A protein surface that mixes oily and charged side chains sets a binder two tasks: to shield the hydrocarbon from water, and to avoid burying a charge without a partner. The DUF721 domain-containing protein from Acidimicrobiales offers such a site, with helices rich in leucine, isoleucine and methionine beside a strand and a loop that carry basic residues. Our starting point is a 77-residue minibinder with three helices.

Target sequence: MTWESSYNKKKQPQKINTLLNSLMHKLAGTSTDEIDQIFENWVSIIGEKLAEYSRPTHIKNNCLYIQVDDSAVAKELQWRNENIIEKINTTLPNTSIKETKIRLKKEN

Starting binder sequence: SYVEEEALRILAEVVELLDPPPNSPYYYLSKRERKSIIRRRLNYIERMMEEEAKIRRRYSLAFTIMDVLIDRIRELL

Predicted structure:
């Protein structure tokens, strides 16, 4: 098994993402490939204020999963659902997001 | 970063604890013991990530993905 040699490499974020992608496939049945671009452009997609309290996590079956810090942000993003989908698909033409799913982070 | 690498290393150990192969140091632990270790490791990772995110005032993509993986592991317990 090569887990420890691969996991102990102290390299650029791209190497960390290789291991994360492997675990995401194993545990959630999806990849991390498309999420990088959405994450990188999140402020442009959602606006600076809402981006401070939210982040995209992964894509499964053309559904973007979004983690939010509180229920007020969740409600706002749900209200803007169609606009968010349009903005993602125009900003990143190689993506094909059809819906979003919002999860509240369990901080408290 | 160092915190991301350390958290990921611990997370990989947790994945091994779920179903350890015969050559794993965890192979001879009972299922109950392994679940207890898994829960403590996940709590530790979450605290590490929360502390680092507080200091940096942002939540990295790596931590965001690790949160998803942690939630998934907790569902499997």

Every structure and outcome here comes from computation, and none from measurement. All swaps are in the binder, and each mutant is made from, and compared with, the best design so far.

We begin in the binder's third helix with D67H/V68L. D67 hydrogen-bonds to target Q67 and forms a salt bridge with target K105, while V68 rests against target M24, T57 and H58. The prediction calls binding much weaker than in the starting design. The mutant cannot be placed reliably on the target, so there are no new contacts to read. Leucine may crowd a space that suits valine, but the two swaps cannot be separated.

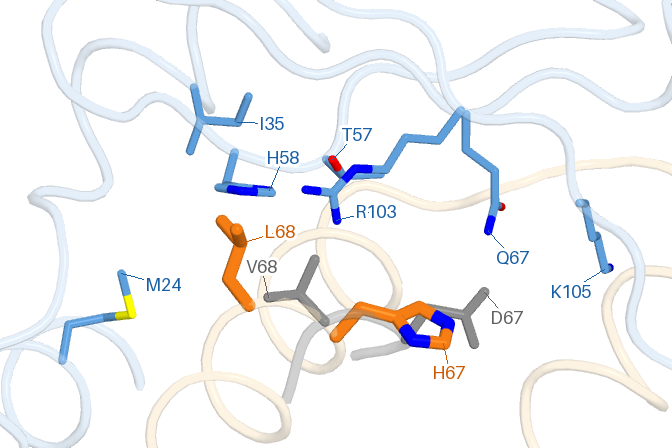
D67H/V68L near target M24, T57, H58, Q67 and K105, with old side chains in gray, new ones in orange and target residues in blue. The close-ups each come from a single predicted structure, whose polar contacts are dashed; the description keeps to bonds found in a majority of the models.

L61I/I65L exchanges two isomers. L61 lies against target I35, D36 and F39, and I65 against target L20, M24 and T32. The predicted consequence is greatly weakened binding, with no trustworthy arrangement of the complex. These side chains are equally large and similarly oily but branch at different carbons, so shape probably matters at one or both positions.

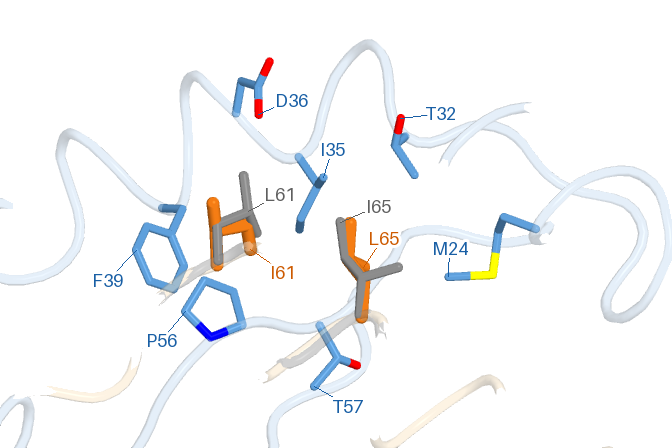
L61I/I65L laid onto the earlier pose, among target M24, T32, I35, D36 and F39.

V14A/L61F changes V14, which has no steady contact with the target, and again L61, beside target I35, D36 and F39. Following these swaps, the binder is predicted to bind more strongly. F61 keeps the leucine's partners and A14 stays out of the interface, although binder V68 loses touch with target H58. The broad ring plausibly fills this patch better, but this mutant alone cannot assign the credit. Both swaps are carried forward.

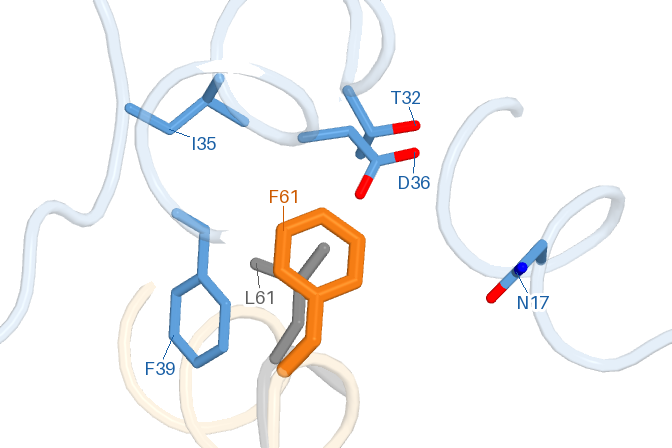
L61F with target N17, T32, I35, D36 and F39.

In A62G/I65M, the original alanine only grazes target I16 and L20, while I65 meets target L20, M24 and T32. Once the swaps are made, the binder is expected to grip far more loosely than the best design so far. It shifts on the target: G62 has no steady contact, M65 trades target T32 for T57, and binder V68 regains target H58. Glycine tends to destabilize helices and methionine is more flexible than isoleucine, so either could unsettle this stretch.

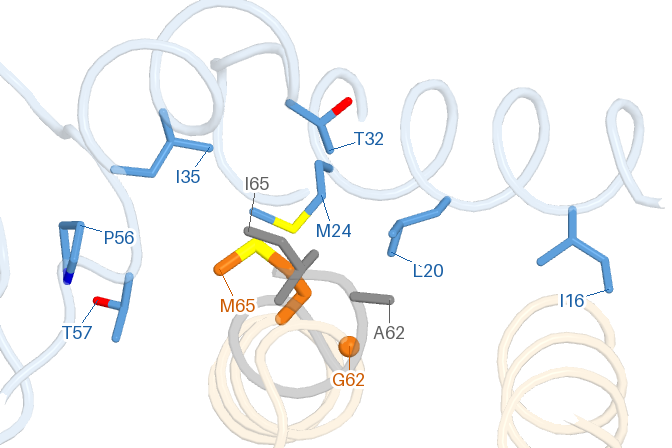
A62G/I65M near target I16, L20, M24, T32 and T57.

M66I alters a single residue, a methionine that leans on target L20. For this mutant, predicted binding deteriorates sharply, and no dependable pose emerges. Isoleucine is shorter and carries its bulk close to the backbone, so it may fail to reach L20 or may crowd its neighbors in the helix.

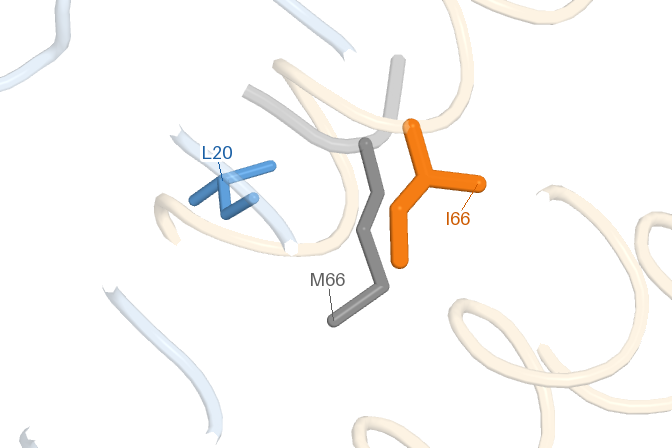
M66I beside target L20.

A12E/M49L/D67L puts a swap in each helix. A12 brushes target L19, M49 has no steady target contact, and D67 has its polar links to target Q67 and K105. Against the target, this mutant is predicted to perform better than the best design so far, and all three swaps are kept. E12 now lies against target L19, presumably through its hydrocarbon stem, while L49 and L67 make no steady contact. Binder E50 takes over the salt bridge to target K105, though binder L8, T64 and L69 each give up some packing.

No single swap can claim the gain. Still, D67 is evidently dispensable here, perhaps because another carboxylate can serve the same lysine.

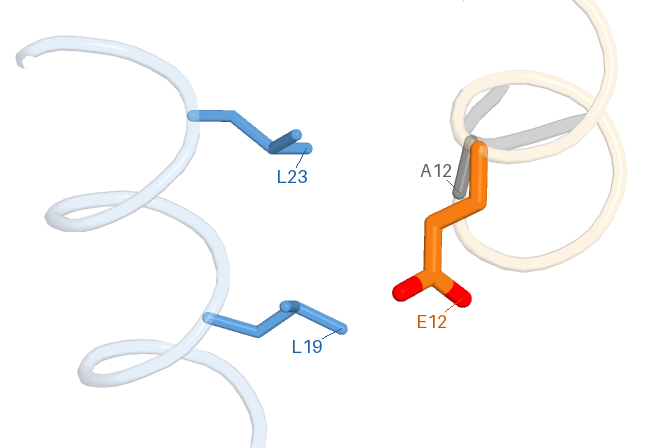
A12E with target L19 and L23.

F61L restores the original leucine in place of the ring that meets target I35, D36 and F39. Binding is computed to be much weaker than in the best design so far. L61 still touches target D36 and F39 but no longer I35, and binder L69 recovers its contact with target L27. Because this swap stands alone, it is good evidence that the phenylalanine matters, probably by covering hydrophobic surface that leucine leaves open.

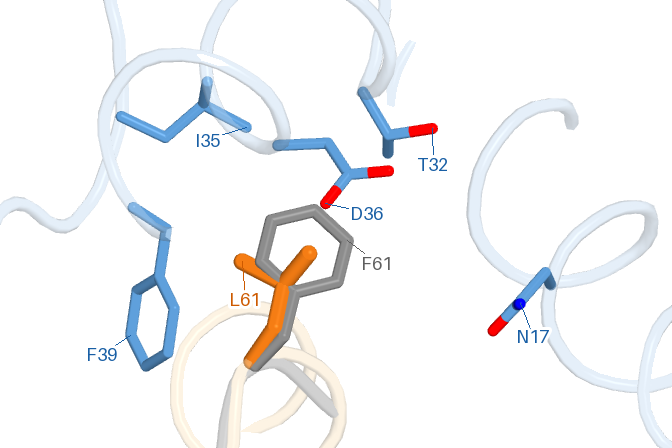
F61L with target N17, T32, I35, D36 and F39.

Next comes V15P/K54Y/I73E. V15 sits against target L23 and K26, K54 skims target E107, and I73 touches target L27. The expected consequence is a large loss of binding, and the model finds no convincing placement. Proline removes a backbone hydrogen bond from the first helix, and glutamate puts a charge where a leucine was being covered. Either is a reasonable suspect, and the tyrosine's part is unknown.

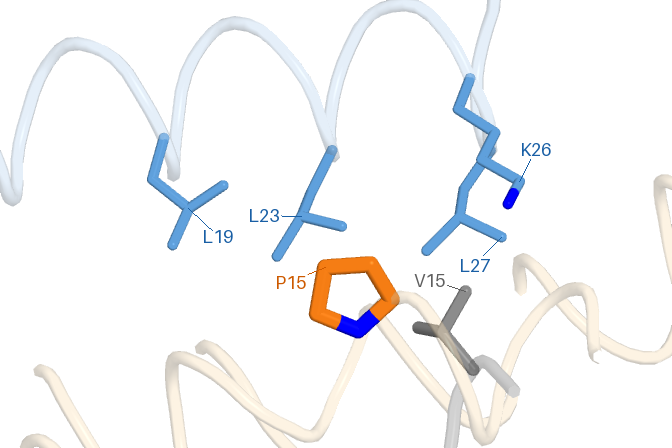
V15P laid onto the earlier pose, near target L19, L23, K26 and L27.

V15Y/T64F/V68L enlarges three small, branched residues. V15 contacts target L23 and K26, T64 contacts target T57, and V68 contacts target M24, T57 and H58. With these swaps, the binder is predicted to bind far more weakly, and its position becomes uncertain. The added bulk may hold the helices away from the target. V68L has now appeared in two poor mutants, though never alone.

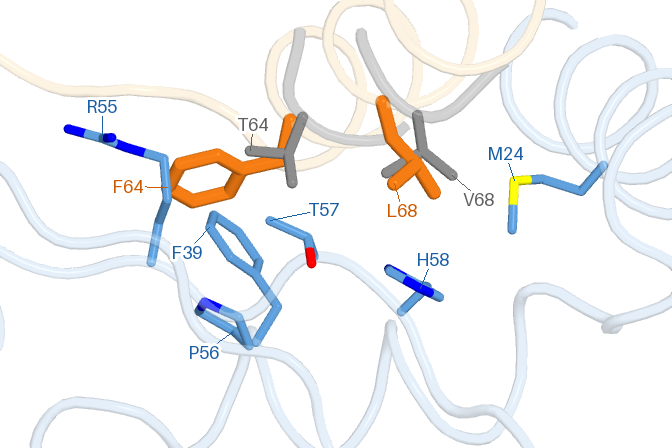
T64F/V68L with target M24, F39, R55, T57 and H58.

Y59F removes only a hydroxyl group. Y59, in the loop before the binder's third helix, lies against target R55 and K105 and hydrogen-bonds to the lysine. Once the swap is made, the modelled grip is much looser than that of the best design so far. F59 keeps R55 but loses K105 altogether. The hydroxyl probably helps the ring settle among these charged side chains, where a purely oily tip is less at home.

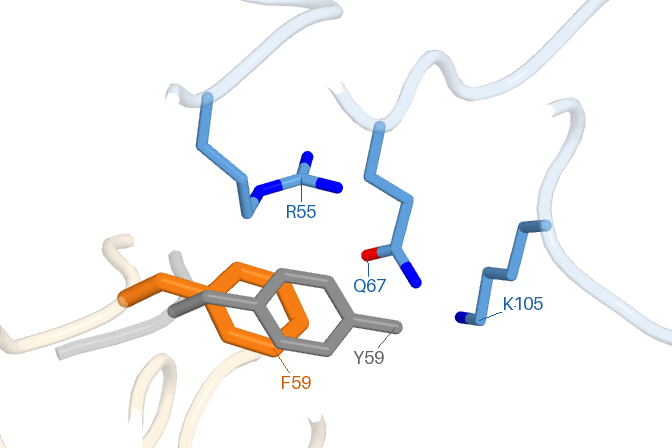
Y59F with target R55, Q67 and K105.

L8V/E50D/L69F changes L8, which touches target I16 and L19; E50, the salt-bridge partner of target K105; and L69, which touches target L23 and M24. For this mutant, binding is predicted to deteriorate greatly, with no reliable complex to inspect. Valine may fall short of its partners, phenylalanine may be too broad, or the shorter acid may alter the salt bridge. This result cannot distinguish among them.

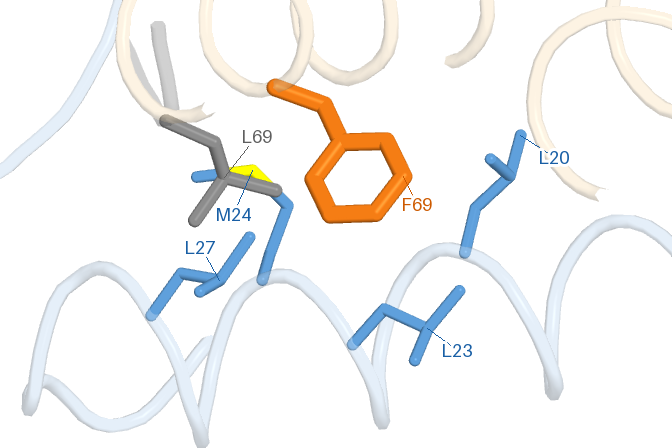
L69F with target L20, L23, M24 and L27.

L8F/L69H replaces the same two leucines, L8 on target I16 and L19 and L69 on target L23 and M24. The mutant performs far worse in the prediction than the best design so far. The binder adopts a different pose, with F8 against target K15 and L19, and H69 against target L20 and T32 and hydrogen-bonded to target D36. The polar histidine may be poorly suited to the leucine's oily surroundings. Notice that a new hydrogen bond need not signal a better interface when the whole binder has moved.

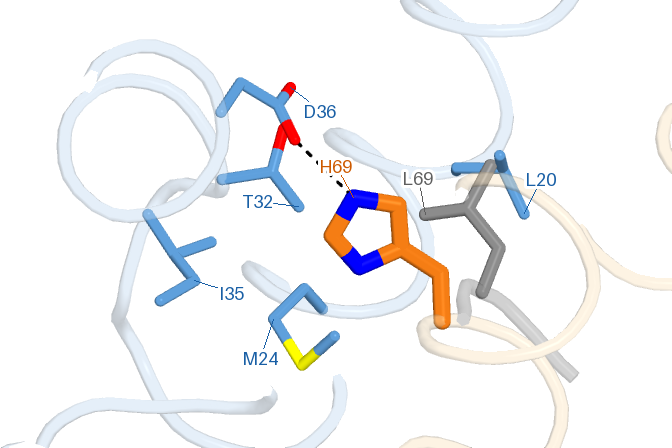
L69H near target L20, M24, T32 and D36, with the old binder laid onto the new pose.

Y59W/S60M acts on the binder's loop, where Y59 engages target R55 and K105 and S60 lightly touches target F39. The computed verdict is much weakened binding, without a credible pose. Tryptophan is larger than tyrosine and holds its hydrogen-bond donor elsewhere, while methionine needs more room than serine. The loop may be unable to accommodate one or both.

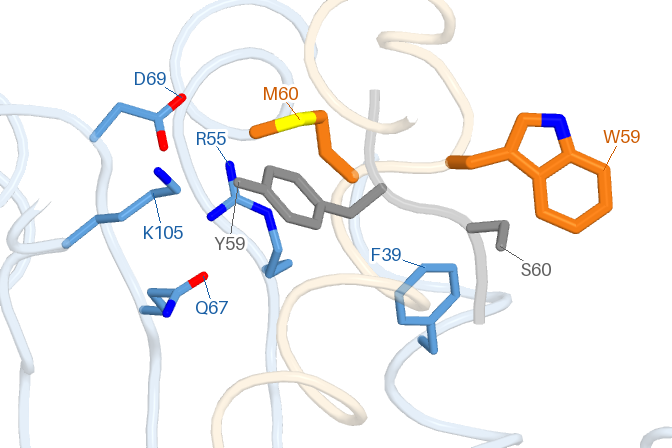
Y59W/S60M laid onto the earlier pose, near target F39, R55 and K105.

E50D, now on its own, shortens the acid that pairs with target K105. The predicted consequence is strengthened binding, and the swap is carried forward. D50 keeps the salt bridge. Elsewhere, binder E12 leaves target L19, binder I65 leaves target M24, and binder Y59 loses its hydrogen bond to K105 while still lying against it.

These contacts do not explain the gain, though a shorter side chain may give up less freedom in forming the ion pair. The result points to the leucine swaps as the likelier trouble in L8V/E50D/L69F. It also suggests that Y59 offers more than that particular hydrogen bond.

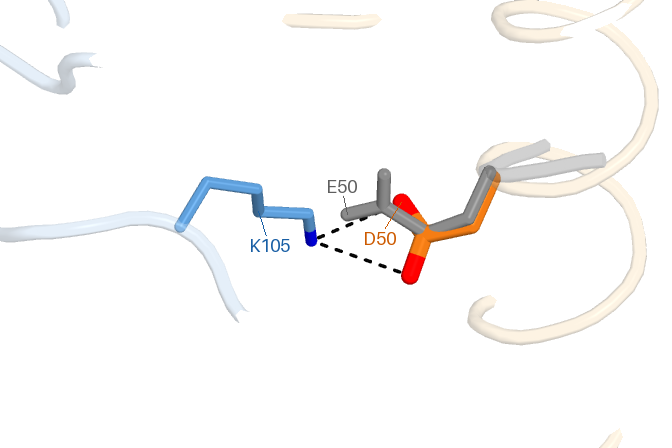
E50D beside target K105.

V15I/F61M/V68Y revisits three interface positions. At this stage V15 touches target K26 and L27, F61 touches target N17, I35, D36 and F39, and V68 touches target M24, T57 and H58. Following these swaps, the binder is expected to bind much more weakly. I15 trades target K26 for L23, Y68 trades target T57 for A28, and M61 retains only target D36 and F39. Binder L8, E12 and T64 gain contacts, evidently without compensating. The loss of target I35 echoes F61L and may contribute, although the other swaps could share the blame.

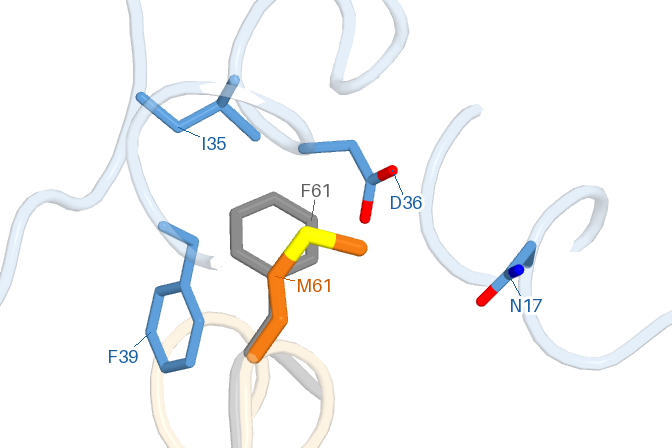
F61M near target N17, I35, D36 and F39, with the old binder laid onto the new pose.

In L18W/Y59S, L18 has only a glancing contact with target L27, while Y59 rests on target R55 and K105. With both swaps made, the binder is predicted to hold on far more loosely than the best design so far, and no clear pose remains. Serine keeps a hydroxyl but lacks the ring that reaches along those basic side chains. The bulky tryptophan could also interfere.

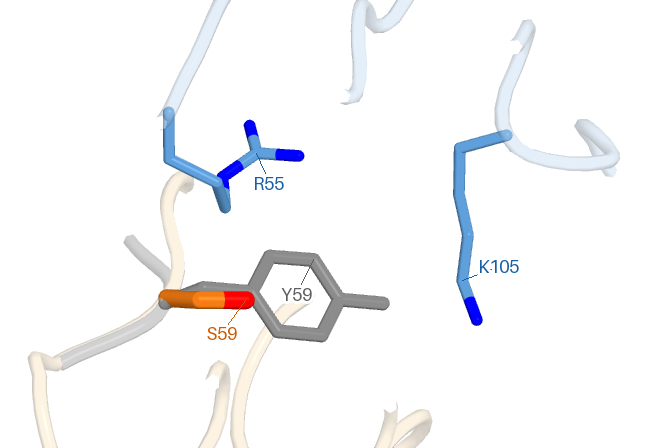
Y59S laid onto the earlier pose, with target R55 and K105.

D50N/K54R/R72I changes three charged residues. D50 pairs with target K105, K54 has no steady target contact, and R72 both lies against target L27 and hydrogen-bonds to its backbone. For this mutant, modelled binding deteriorates severely and the placement is unreliable. Asparagine cannot form a salt bridge, and an isoleucine side chain cannot donate a hydrogen bond, so the loss may reflect the removal of either polar anchor.

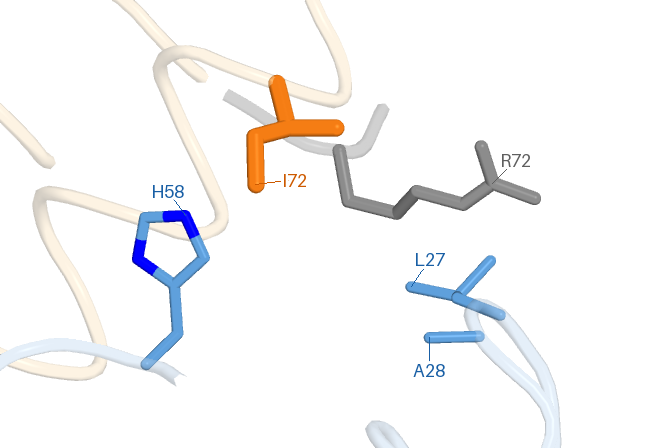
R72I laid onto the earlier pose, near target L27, A28 and H58.

E12Y/L69R replaces E12, which now just grazes target L23, and L69, which sits on target L23 and M24. Against the target, the mutant is predicted to do far worse than the best design so far, again without a dependable pose. Arginine would bring a charge into a hydrophobic patch, a likely cost, though the tyrosine's effect is not isolated.

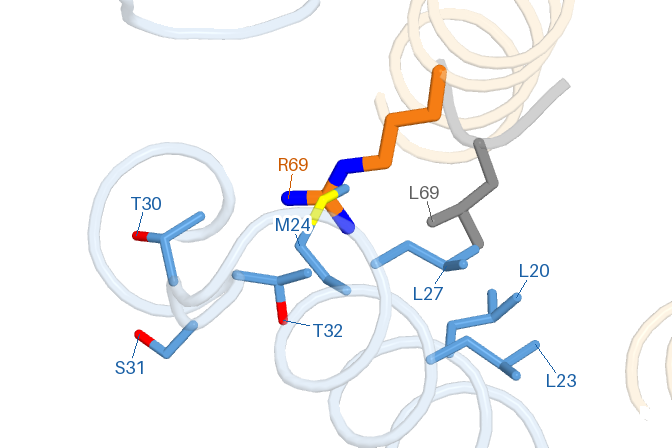
L69R laid onto the earlier pose, among target L20, L23, M24 and L27.

E5D shortens a first-helix residue that makes faint contact with target Q12 and I16. Predicted binding is about unchanged, and the best design so far keeps its glutamate. D5 still brushes target I16. This position lies at the rim of the interface, where side-chain length probably matters little.

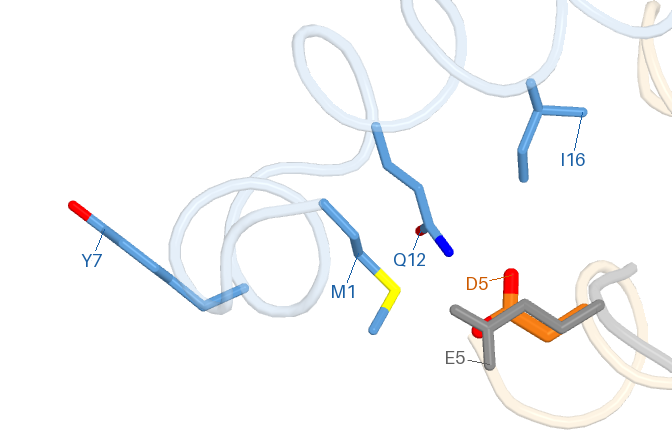
E5D with target M1, Y7, Q12 and I16.

The best design overall carries A12E/V14A/M49L/E50D/L61F/D67L. It is predicted to bind far better than the starting design, and its interface is modelled with confidence.

Final binder sequence: SYVEEEALRILEEAVELLDPPPNSPYYYLSKRERKSIIRRRLNYIERMLDEEAKIRRRYSFAFTIMLVLIDRIRELL

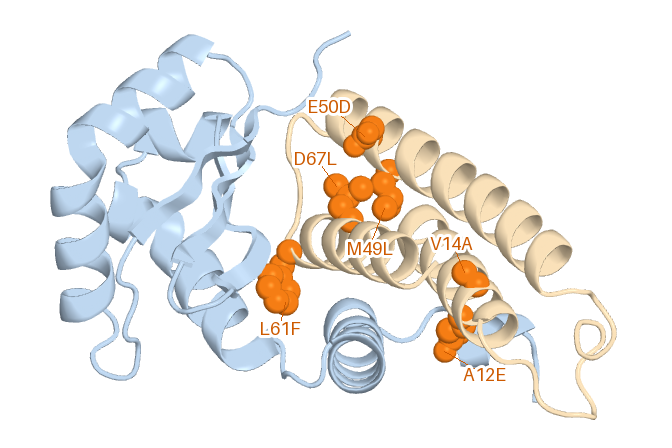
The final complex, with the target in pale blue, the binder in pale orange and the side chains that differ from the start as orange spheres.

The predictions favor a binder that covers this target's oily helices with closely fitted side chains, mostly from its third helix. Binder position 61 does best with phenylalanine, which spans target N17, I35, D36 and F39, and position 66 prefers methionine to isoleucine against target L20. Around them, binder I65 meets target L20 and T32, T64 meets target F39 and T57, V68 meets target M24, T57 and H58, and L69 meets target L23 and M24. Binder L8, V15 and I73 extend the cover to target L19 and L27. These surrounding positions were changed only in combination, so the case for keeping their aliphatic or small branched side chains is less direct.

At the polar edge, the predictions favor an acid at binder position 50 for target K105, preferably aspartate, and tyrosine at position 59 against target R55 and K105. Binder R72, bonded to the backbone of target L27, also looks worth keeping, whereas an acid at position 67 is unnecessary. The changes they suggest avoiding are removing the ring at 61 or the hydroxyl at 59 and, more tentatively, adding bulk at 64, 68 or 69, putting polar or charged groups at 69 or 73, and placing proline or glycine within the contacting helices.